Shaping a nanobody against a HicB family antitoxin

The starting design is a nanobody that sits across strands and a neighbouring helix of its target, a HicB family antitoxin from Lentilactobacillus.

The target sequence is MKRQKNIVIYPAVFDPDVGGINVTFPDVPEAITFGKNDNDAAYYANDVLGLVLANRKNLPKSSTVKDIKLTDGQYVVMIAVDLDEAKKKIKSPTVRKNTTIPADLDEKAREAGINFSEVLTEALKDKLDE

The nanobody starts as EVQLVESGGRLVRTGGSLRLSCAASGRTISTYAMGWFRQAPGKEREVVAAINSDGSNSWHADFVKGRFTISRDNAKNTVYLQMNSLKPEDTAVYYCAASPREHGFNVGLYWGQGTQVTVSS

Computed backbone of the complex, before any changes:
Amino acid sequence: MKRQKNIVIYPAVFDPDVGGINVTFPDVPEAITFGKNDNDAAYYANDVLGLVLANRKNLPKSSTVKDIKLTDGQYVVMIAVDLDEAKKKIKSPTVRKNTTIPADLDEKAREAGINFSEVLTEALKDKLDE
Amino acid sequence: EVQLVESGGRLVRTGGSLRLSCAASGRTISTYAMGWFRQAPGKEREVVAAINSDGSNSWHADFVKGRFTISRDNAKNTVYLQMNSLKPEDTAVYYCAASPREHGFNVGLYWGQGTQVTVSS
Repeated sequence: MKRQKNIVIYPAVFDPDVGGINVTFPDVPEAITFGKNDNDAAYYANDVLGLVLANRKNLPKSSTVKDIKLTDGQYVVMIAVDLDEAKKKIKSPTVRKNTTIPADLDEKAREAGINFSEVLTEALKDKLDE
Repeated sequence: EVQLVESGGRLVRTGGSLRLSCAASGRTISTYAMGWFRQAPGKEREVVAAINSDGSNSWHADFVKGRFTISRDNAKNTVYLQMNSLKPEDTAVYYCAASPREHGFNVGLYWGQGTQVTVSS
């Protein structure tokens, strides 16, 4: 079975200004970014769009390019985002936990190159049936 | 962890001016994109203006363009919103926000407590 790609495409408005290019999305007003030049702006446009949409339940409709009103100097760049890849980039928050373990166990674990945070995380997942 | 405290909100008359300040502590904001949001009673929070980490780029929403100006002073760890030609519809709580991304924001933001701006006719 061929996996369907989860690609969404939205028009971005590129607006050159003194320090670079401002990027906004008519259909996603909370997605705002900046770039030094077109390539930089397009890179961050993909990033911010993915960040905003990755976990959204209902996706906004994409505007038709011809219906977007532009002022002098502005132009439209179509930005495609793979939502599955964008979801992978959103990391779960981590917290610091101070704990103690037997000293001989600590020494053995360090010598074996064991990552304490990984082991703790996996053990908690096991205890929580995750 | 960055902490943000807004100040400067008050009652002003239509046509008046006001400058909001957002003092940051805990971390320098020199690598953070910064923004101002507002929320009027019964409305959703909306973005007003945004500025990149070194202040070289700024963006303003159309409903405030020409009237409001975002700026930053990284040496003072502070962000400003200069508000001119105020209208009653600008009445809202104004929030400062910081994004750990240098170039844009909308999730994972650090928020201030807000400062009330009231514009009377």

Residues are numbered sequentially along each chain, not by an antibody scheme. The binder's CDR2 loop covers the strands, with N52 and N57 against target F34 and W59 against target T24 and I32. Its CDR3 loop reaches the helix, where R101 forms a salt bridge with target D47, H103 meets target Y44, and V107 meets target L51. All structures and binding effects here come from computation rather than experiment.

What does N106->G do in CDR3? It is predicted to be helpful. The asparagine lies against target E30 and hydrogen-bonds to its backbone, while glycine only grazes target E30, V48, L51 and V52. Elsewhere, binder K65 gains a salt bridge with target D15. Relieving a cramped spot may be worth more than the lost hydrogen bond. This design becomes the parent sequence, on which further changes are made.

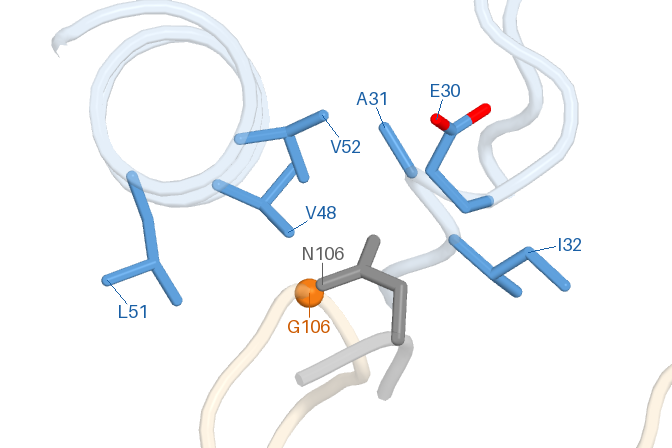
N106->G is shown near target E30, V48, L51 and V52, with the old side chain gray, the new one orange and target residues blue. In every panel, a dashed line is a polar contact in that particular model; a bond that most other predictions lack is treated as absent in the text.

How does A50->W fare in CDR2? The modelled interaction gets weaker, so the parent sequence stays. Alanine hardly reaches target I32 and F34, whereas tryptophan presses on both and on T33. However, binder H103 loses its backbone hydrogen bond with target F34 and leans on that residue instead, suggesting that the large ring disturbs CDR3.

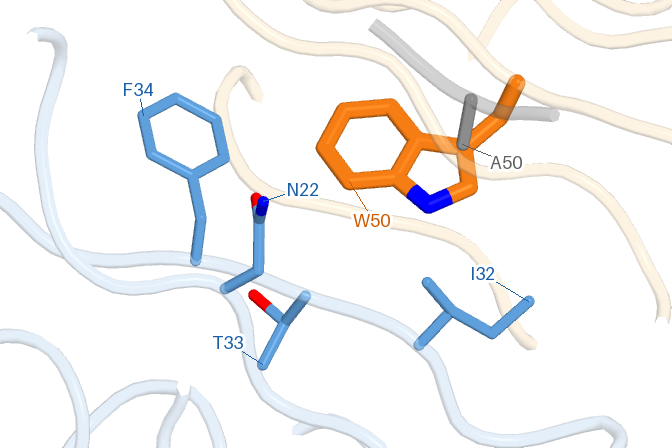
A50->W appears beside target N22, I32, T33 and F34.

What follows from N52->Y + N57->Q + H103->V? The design underperforms badly in silico, with no reliable binding position. In the parent sequence, both CDR2 asparagines rest on target F34, and H103 hydrogen-bonds with target T33, F34 and Y44. Both loops' holds on that strand change together, so no single change can be blamed.

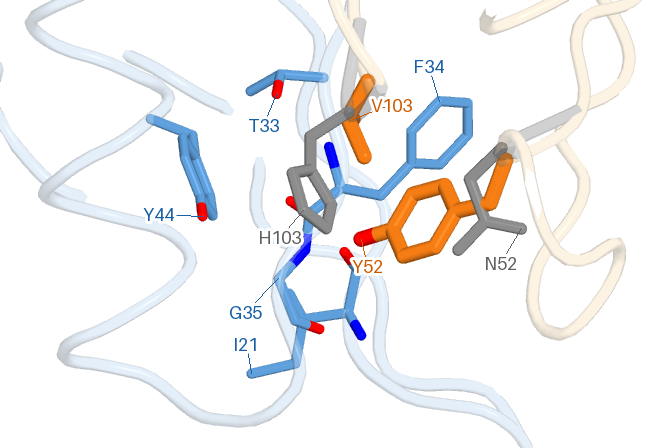
H103->V and N52->Y are drawn with target T33, F34, G35 and Y44.

What about G106->M? This change is predicted to be very harmful. Glycine sits lightly beside target E30 and the hydrophobic face of the helix, and with methionine the binder cannot be placed with confidence. A greasy side chain might seem suited to those neighbours, but there is probably too little room.

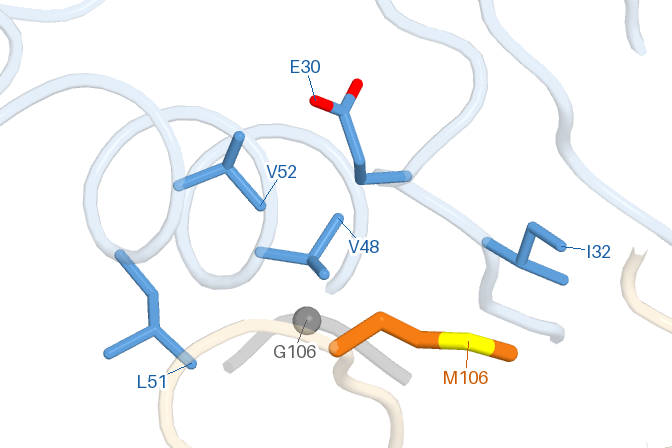
G106->M is shown among target E30, I32, V48, L51 and V52.

And G106->R, at the same position? The modelled interaction gets much weaker. Arginine could in principle pair with nearby target E30, yet no dependable complex emerges. Since neutral methionine fares similarly, size is a likelier cause than charge.

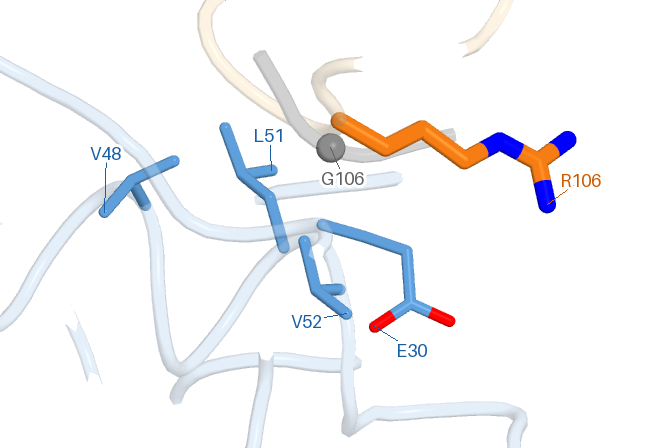
G106->R appears with target E30, V48, L51 and V52.

How does CDR3 respond to H103->Q + F105->H + V107->G? The design falls far below the parent sequence in silico, and its placement is uncertain. The original residues supply backbone hydrogen bonds with target I32 and F34 and contacts with target Y44 and L51. Less hydrophobic surface and a more flexible loop could both contribute.

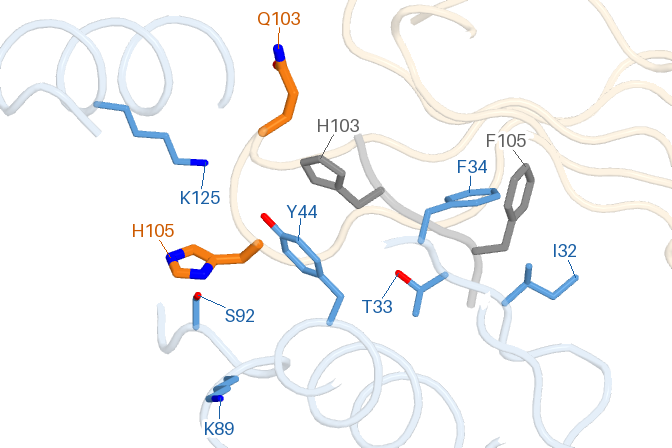
H103->Q and F105->H are shown with target residues including I32, T33, F34 and Y44.

What comes of N57->T + S58->I + G104->N? Together they are predicted to be harmful. In CDR2, residue 57 leaves target G19 to lie along F34, G35 and K36, and the backbone bond from residue 58 moves from target N22 to G20. In CDR3, N104 reaches target V48. The whole binder shifts, losing its salt bridge to target D47 and its backbone bond with target F34, while binder D62 approaches the like-charged target D15. These costs plausibly outweigh the new contacts.

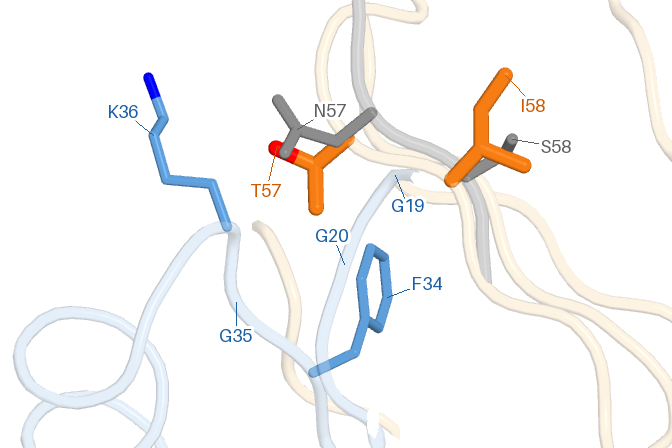
N57->T and S58->I are drawn near target G19, G20, F34, G35 and K36.

Does F105->Q alone make a difference? It underperforms severely in silico, leaving no trustworthy binding arrangement. Binder F105 pairs its backbone with that of target I32. Glutamine has the same backbone groups, so the ring may be what holds this part of CDR3 in shape.

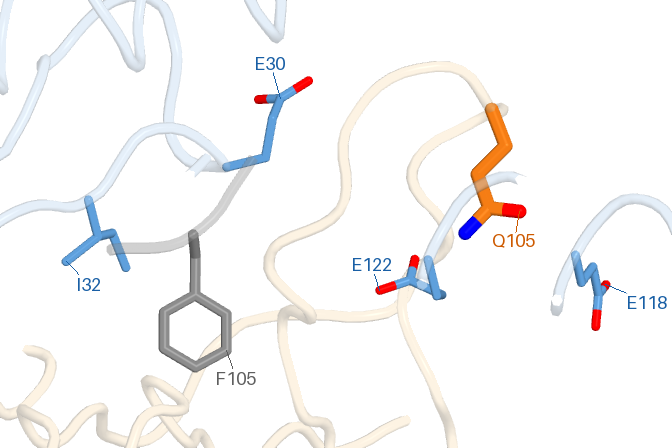
F105->Q appears with target residues including E30 and I32.

Where does S53->G + S58->A + G104->I lead? The modelled interaction gets stronger, and this becomes the parent sequence. Binder G104 only brushes the strand, but isoleucine nestles against target T33, Y44, D47 and V48. In CDR2, residue 53 has no lasting target contact either way, and A58 keeps the backbone bond to target N22. Filling the space between strand and helix is the likeliest explanation, though no design isolates it.

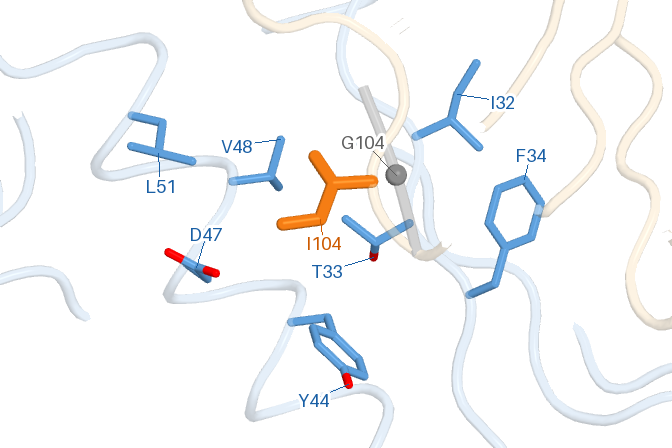
G104->I is shown among target T33, Y44, D47 and V48.

What is the effect of A50->Y + H103->G + F105->Y? The combination is predicted to be very harmful, and no convincing complex forms. In the parent sequence, A50 and F105 both touch target I32, while H103 lies against target Y44. The tyrosines may crowd the first site as glycine loosens the second.

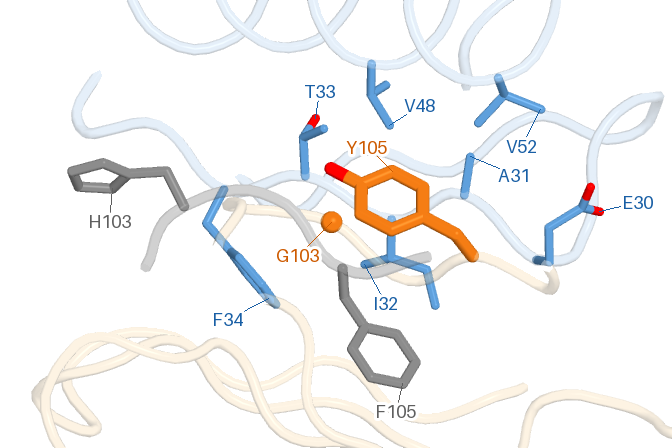
F105->Y and H103->G are drawn with target E30, I32, T33 and F34.

How does CDR2 take N52->M? The modelled interaction becomes far weaker. Methionine touches target F34 as asparagine does, but binder A50 loses contact with target I32, and binder I104 with target Y44. The longer side chain may nudge both loops out of place, although these losses only partly explain so large a drop.

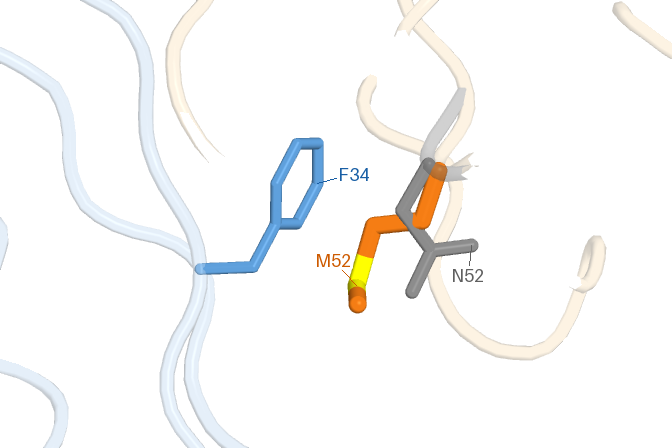
N52->M appears beside target F34.

What happens with A58->Q + H103->I + I104->L? This design underperforms by a wide margin in silico. Q58 retains the backbone bond to target N22. I103 still meets target Y44, but trades backbone pairing with target F34 for a bond to T33. L104 keeps target Y44 and D47 while losing T33 and V48, which hints that shape matters here as well as hydrophobicity.

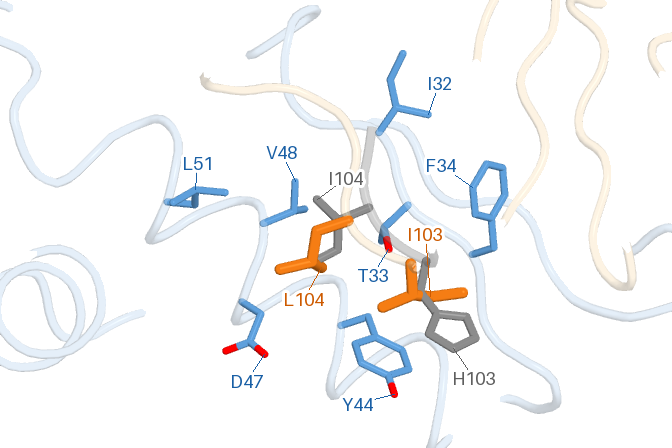
I104->L and H103->I are shown with target T33, F34, Y44, D47 and V48.

What does N57->G bring to CDR2? It is predicted to be strongly harmful. The asparagine hydrogen-bonds to the backbone of target G19 and rests against G19 and F34, whereas glycine merely skims target N22 and F34. Removing the side chain probably costs both a polar anchor and some loop rigidity.

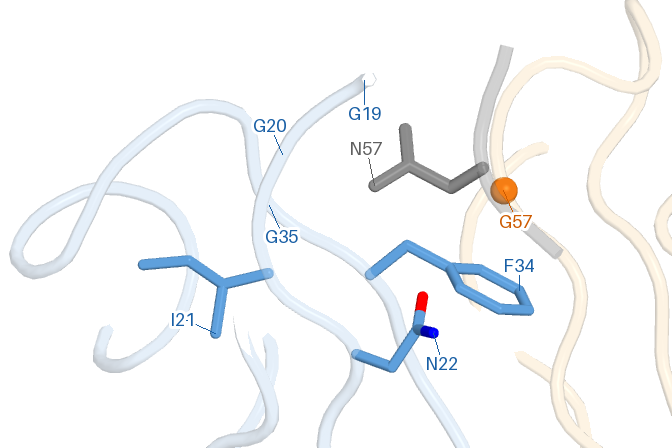
N57->G is drawn near target G19, N22 and F34.

How does N52->F + H103->I + F105->L compare with the parent sequence? Its modelled interaction is much weaker. F52 adds target T33 to the existing F34 contact, I103 moves to target T33 and V48, and L105 turns toward target V48, L51 and V52. Backbone pairing with target I32 and F34 disappears, and binder I104 leaves target Y44 and D47. New hydrophobic contacts apparently cannot replace the loop's alignment with the strand.

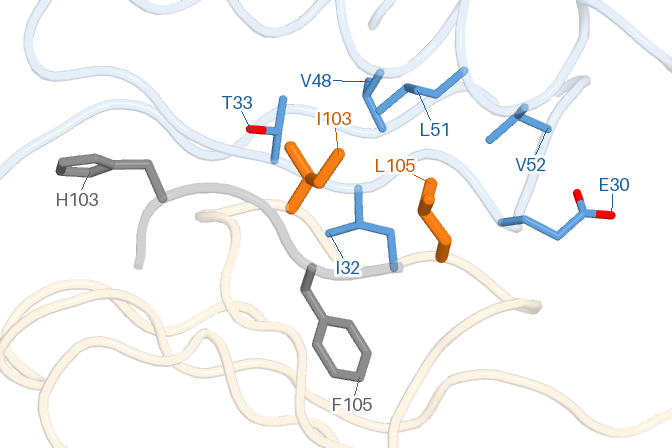
H103->I and F105->L appear with target T33, V48, L51 and V52.

What results from A50->S + S56->R + G106->D? The design greatly underperforms in silico, and its position on the target is unresolved. Serine makes the contact site for target I32 more polar, and arginine replaces a residue that scarcely reaches target G19. Aspartate adds bulk and negative charge near target E30, a plausible culprit given the earlier changes at binder position 106.

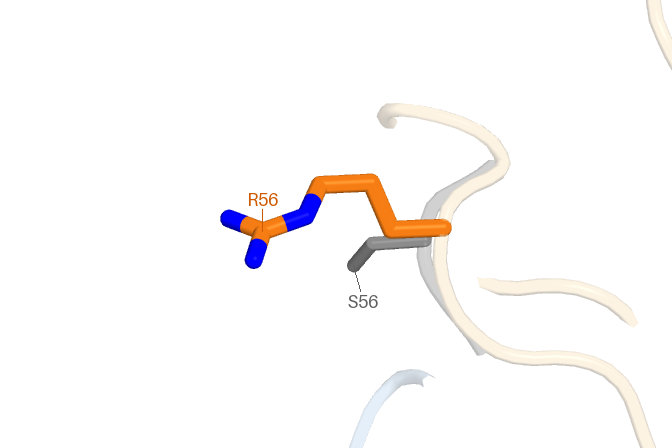
S56->R is shown in close-up, with no target residue near enough to be drawn.

And what of A58->S + H103->M + G108->D? It outperforms the parent sequence in silico and takes its place. M103 preserves the backbone bond with target F34 and the contact with Y44, and also lies against F34. The restored S58 keeps its bond to target N22, and CDR3 residue 108 has no persistent target contact before or after. Flexible methionine may fit well between the aromatic rings, but the gain belongs to the changes as a set.

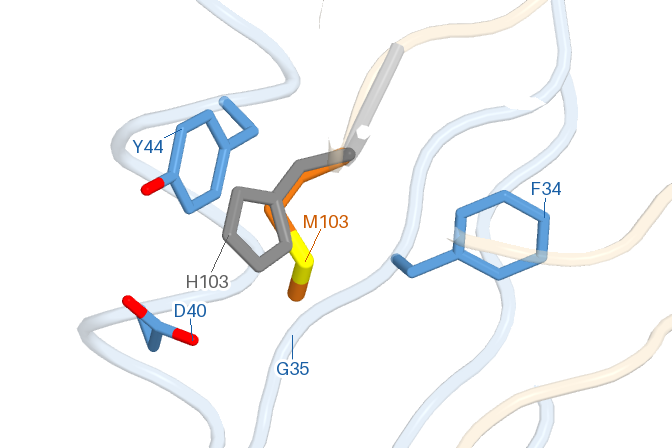
H103->M is drawn with target F34, G35, D40 and Y44.

How does S58->I + W59->H + M103->S turn out? It is predicted to be very harmful. The backbone bonds to target N22 and F34 survive, but the smaller H59 no longer rests on N22, nor S103 on F34. Binder I104 also loses target T33. A new backbone bond from S103 to target T33 and a contact between binder V107 and target V52 seem too little to offset the thinner packing.

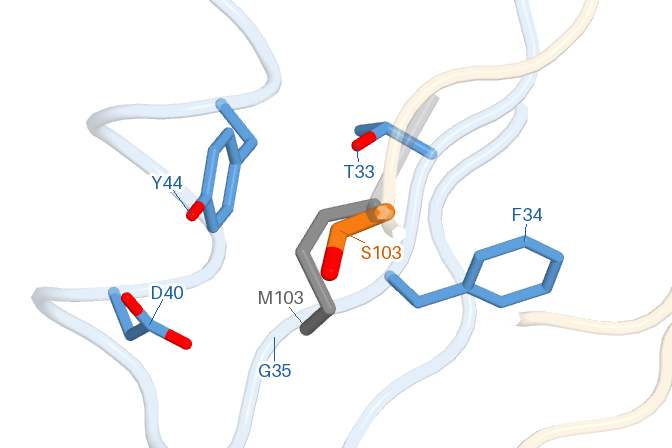
M103->S appears near target T33, F34 and Y44.

What does N52->E + S58->A + F105->P do? The modelled interaction gets far weaker, with no credible bound arrangement. Proline lacks both the aromatic ring and the backbone NH of F105, so it probably disrupts pairing with target I32. Glutamate also brings a charge beside target F34. A58 is less suspect, having served in an earlier parent sequence.

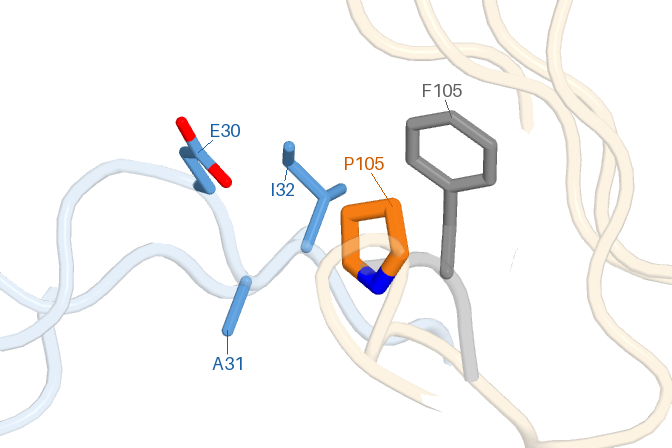
F105->P is shown with target E30, A31 and I32.

The best design overall carries S53->G + H103->M + G104->I + N106->G + G108->D relative to the start. It far outperforms the starting design in silico, and its interface is predicted with confidence.

Its sequence is EVQLVESGGRLVRTGGSLRLSCAASGRTISTYAMGWFRQAPGKEREVVAAINGDGSNSWHADFVKGRFTISRDNAKNTVYLQMNSLKPEDTAVYYCAASPREMIFGVDLYWGQGTQVTVSS

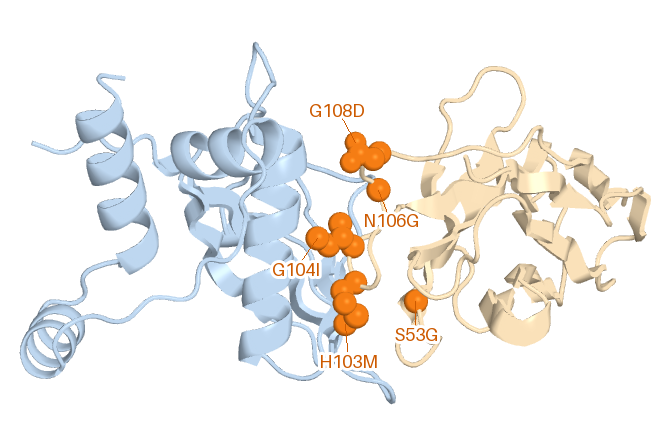
The whole final complex shows the target in pale blue and the binder in pale orange, with side chains that differ from the start as orange spheres.

Against this target, the predictions favor a CDR3 whose backbone pairs with target I32 and F34 while its side chains fit against the strand and helix. That means methionine at binder position 103 against target F34 and Y44, isoleucine at 104 between strand and helix, phenylalanine at 105 on target I32, and glycine at 106. Single changes support the choices at 105 and 106, while those at 103 and 104 are inferred from combinations. Binder R101 and V107 cover target L51.

In CDR2, the predictions favor a small A50, asparagines at 52 and 57 around target F34, serine or alanine at 58 with its backbone bonded to target N22, and the broad ring of W59 over target N22, T24 and I32. The framework contributes too, with F37 on target E30, V47 on target I32, and K65 paired with target D15. They disfavor bulk at binder positions 50, 52 and 106, removing the side chain at 57, replacing F105, and added contacts that come at the cost of CDR3's backbone pairing.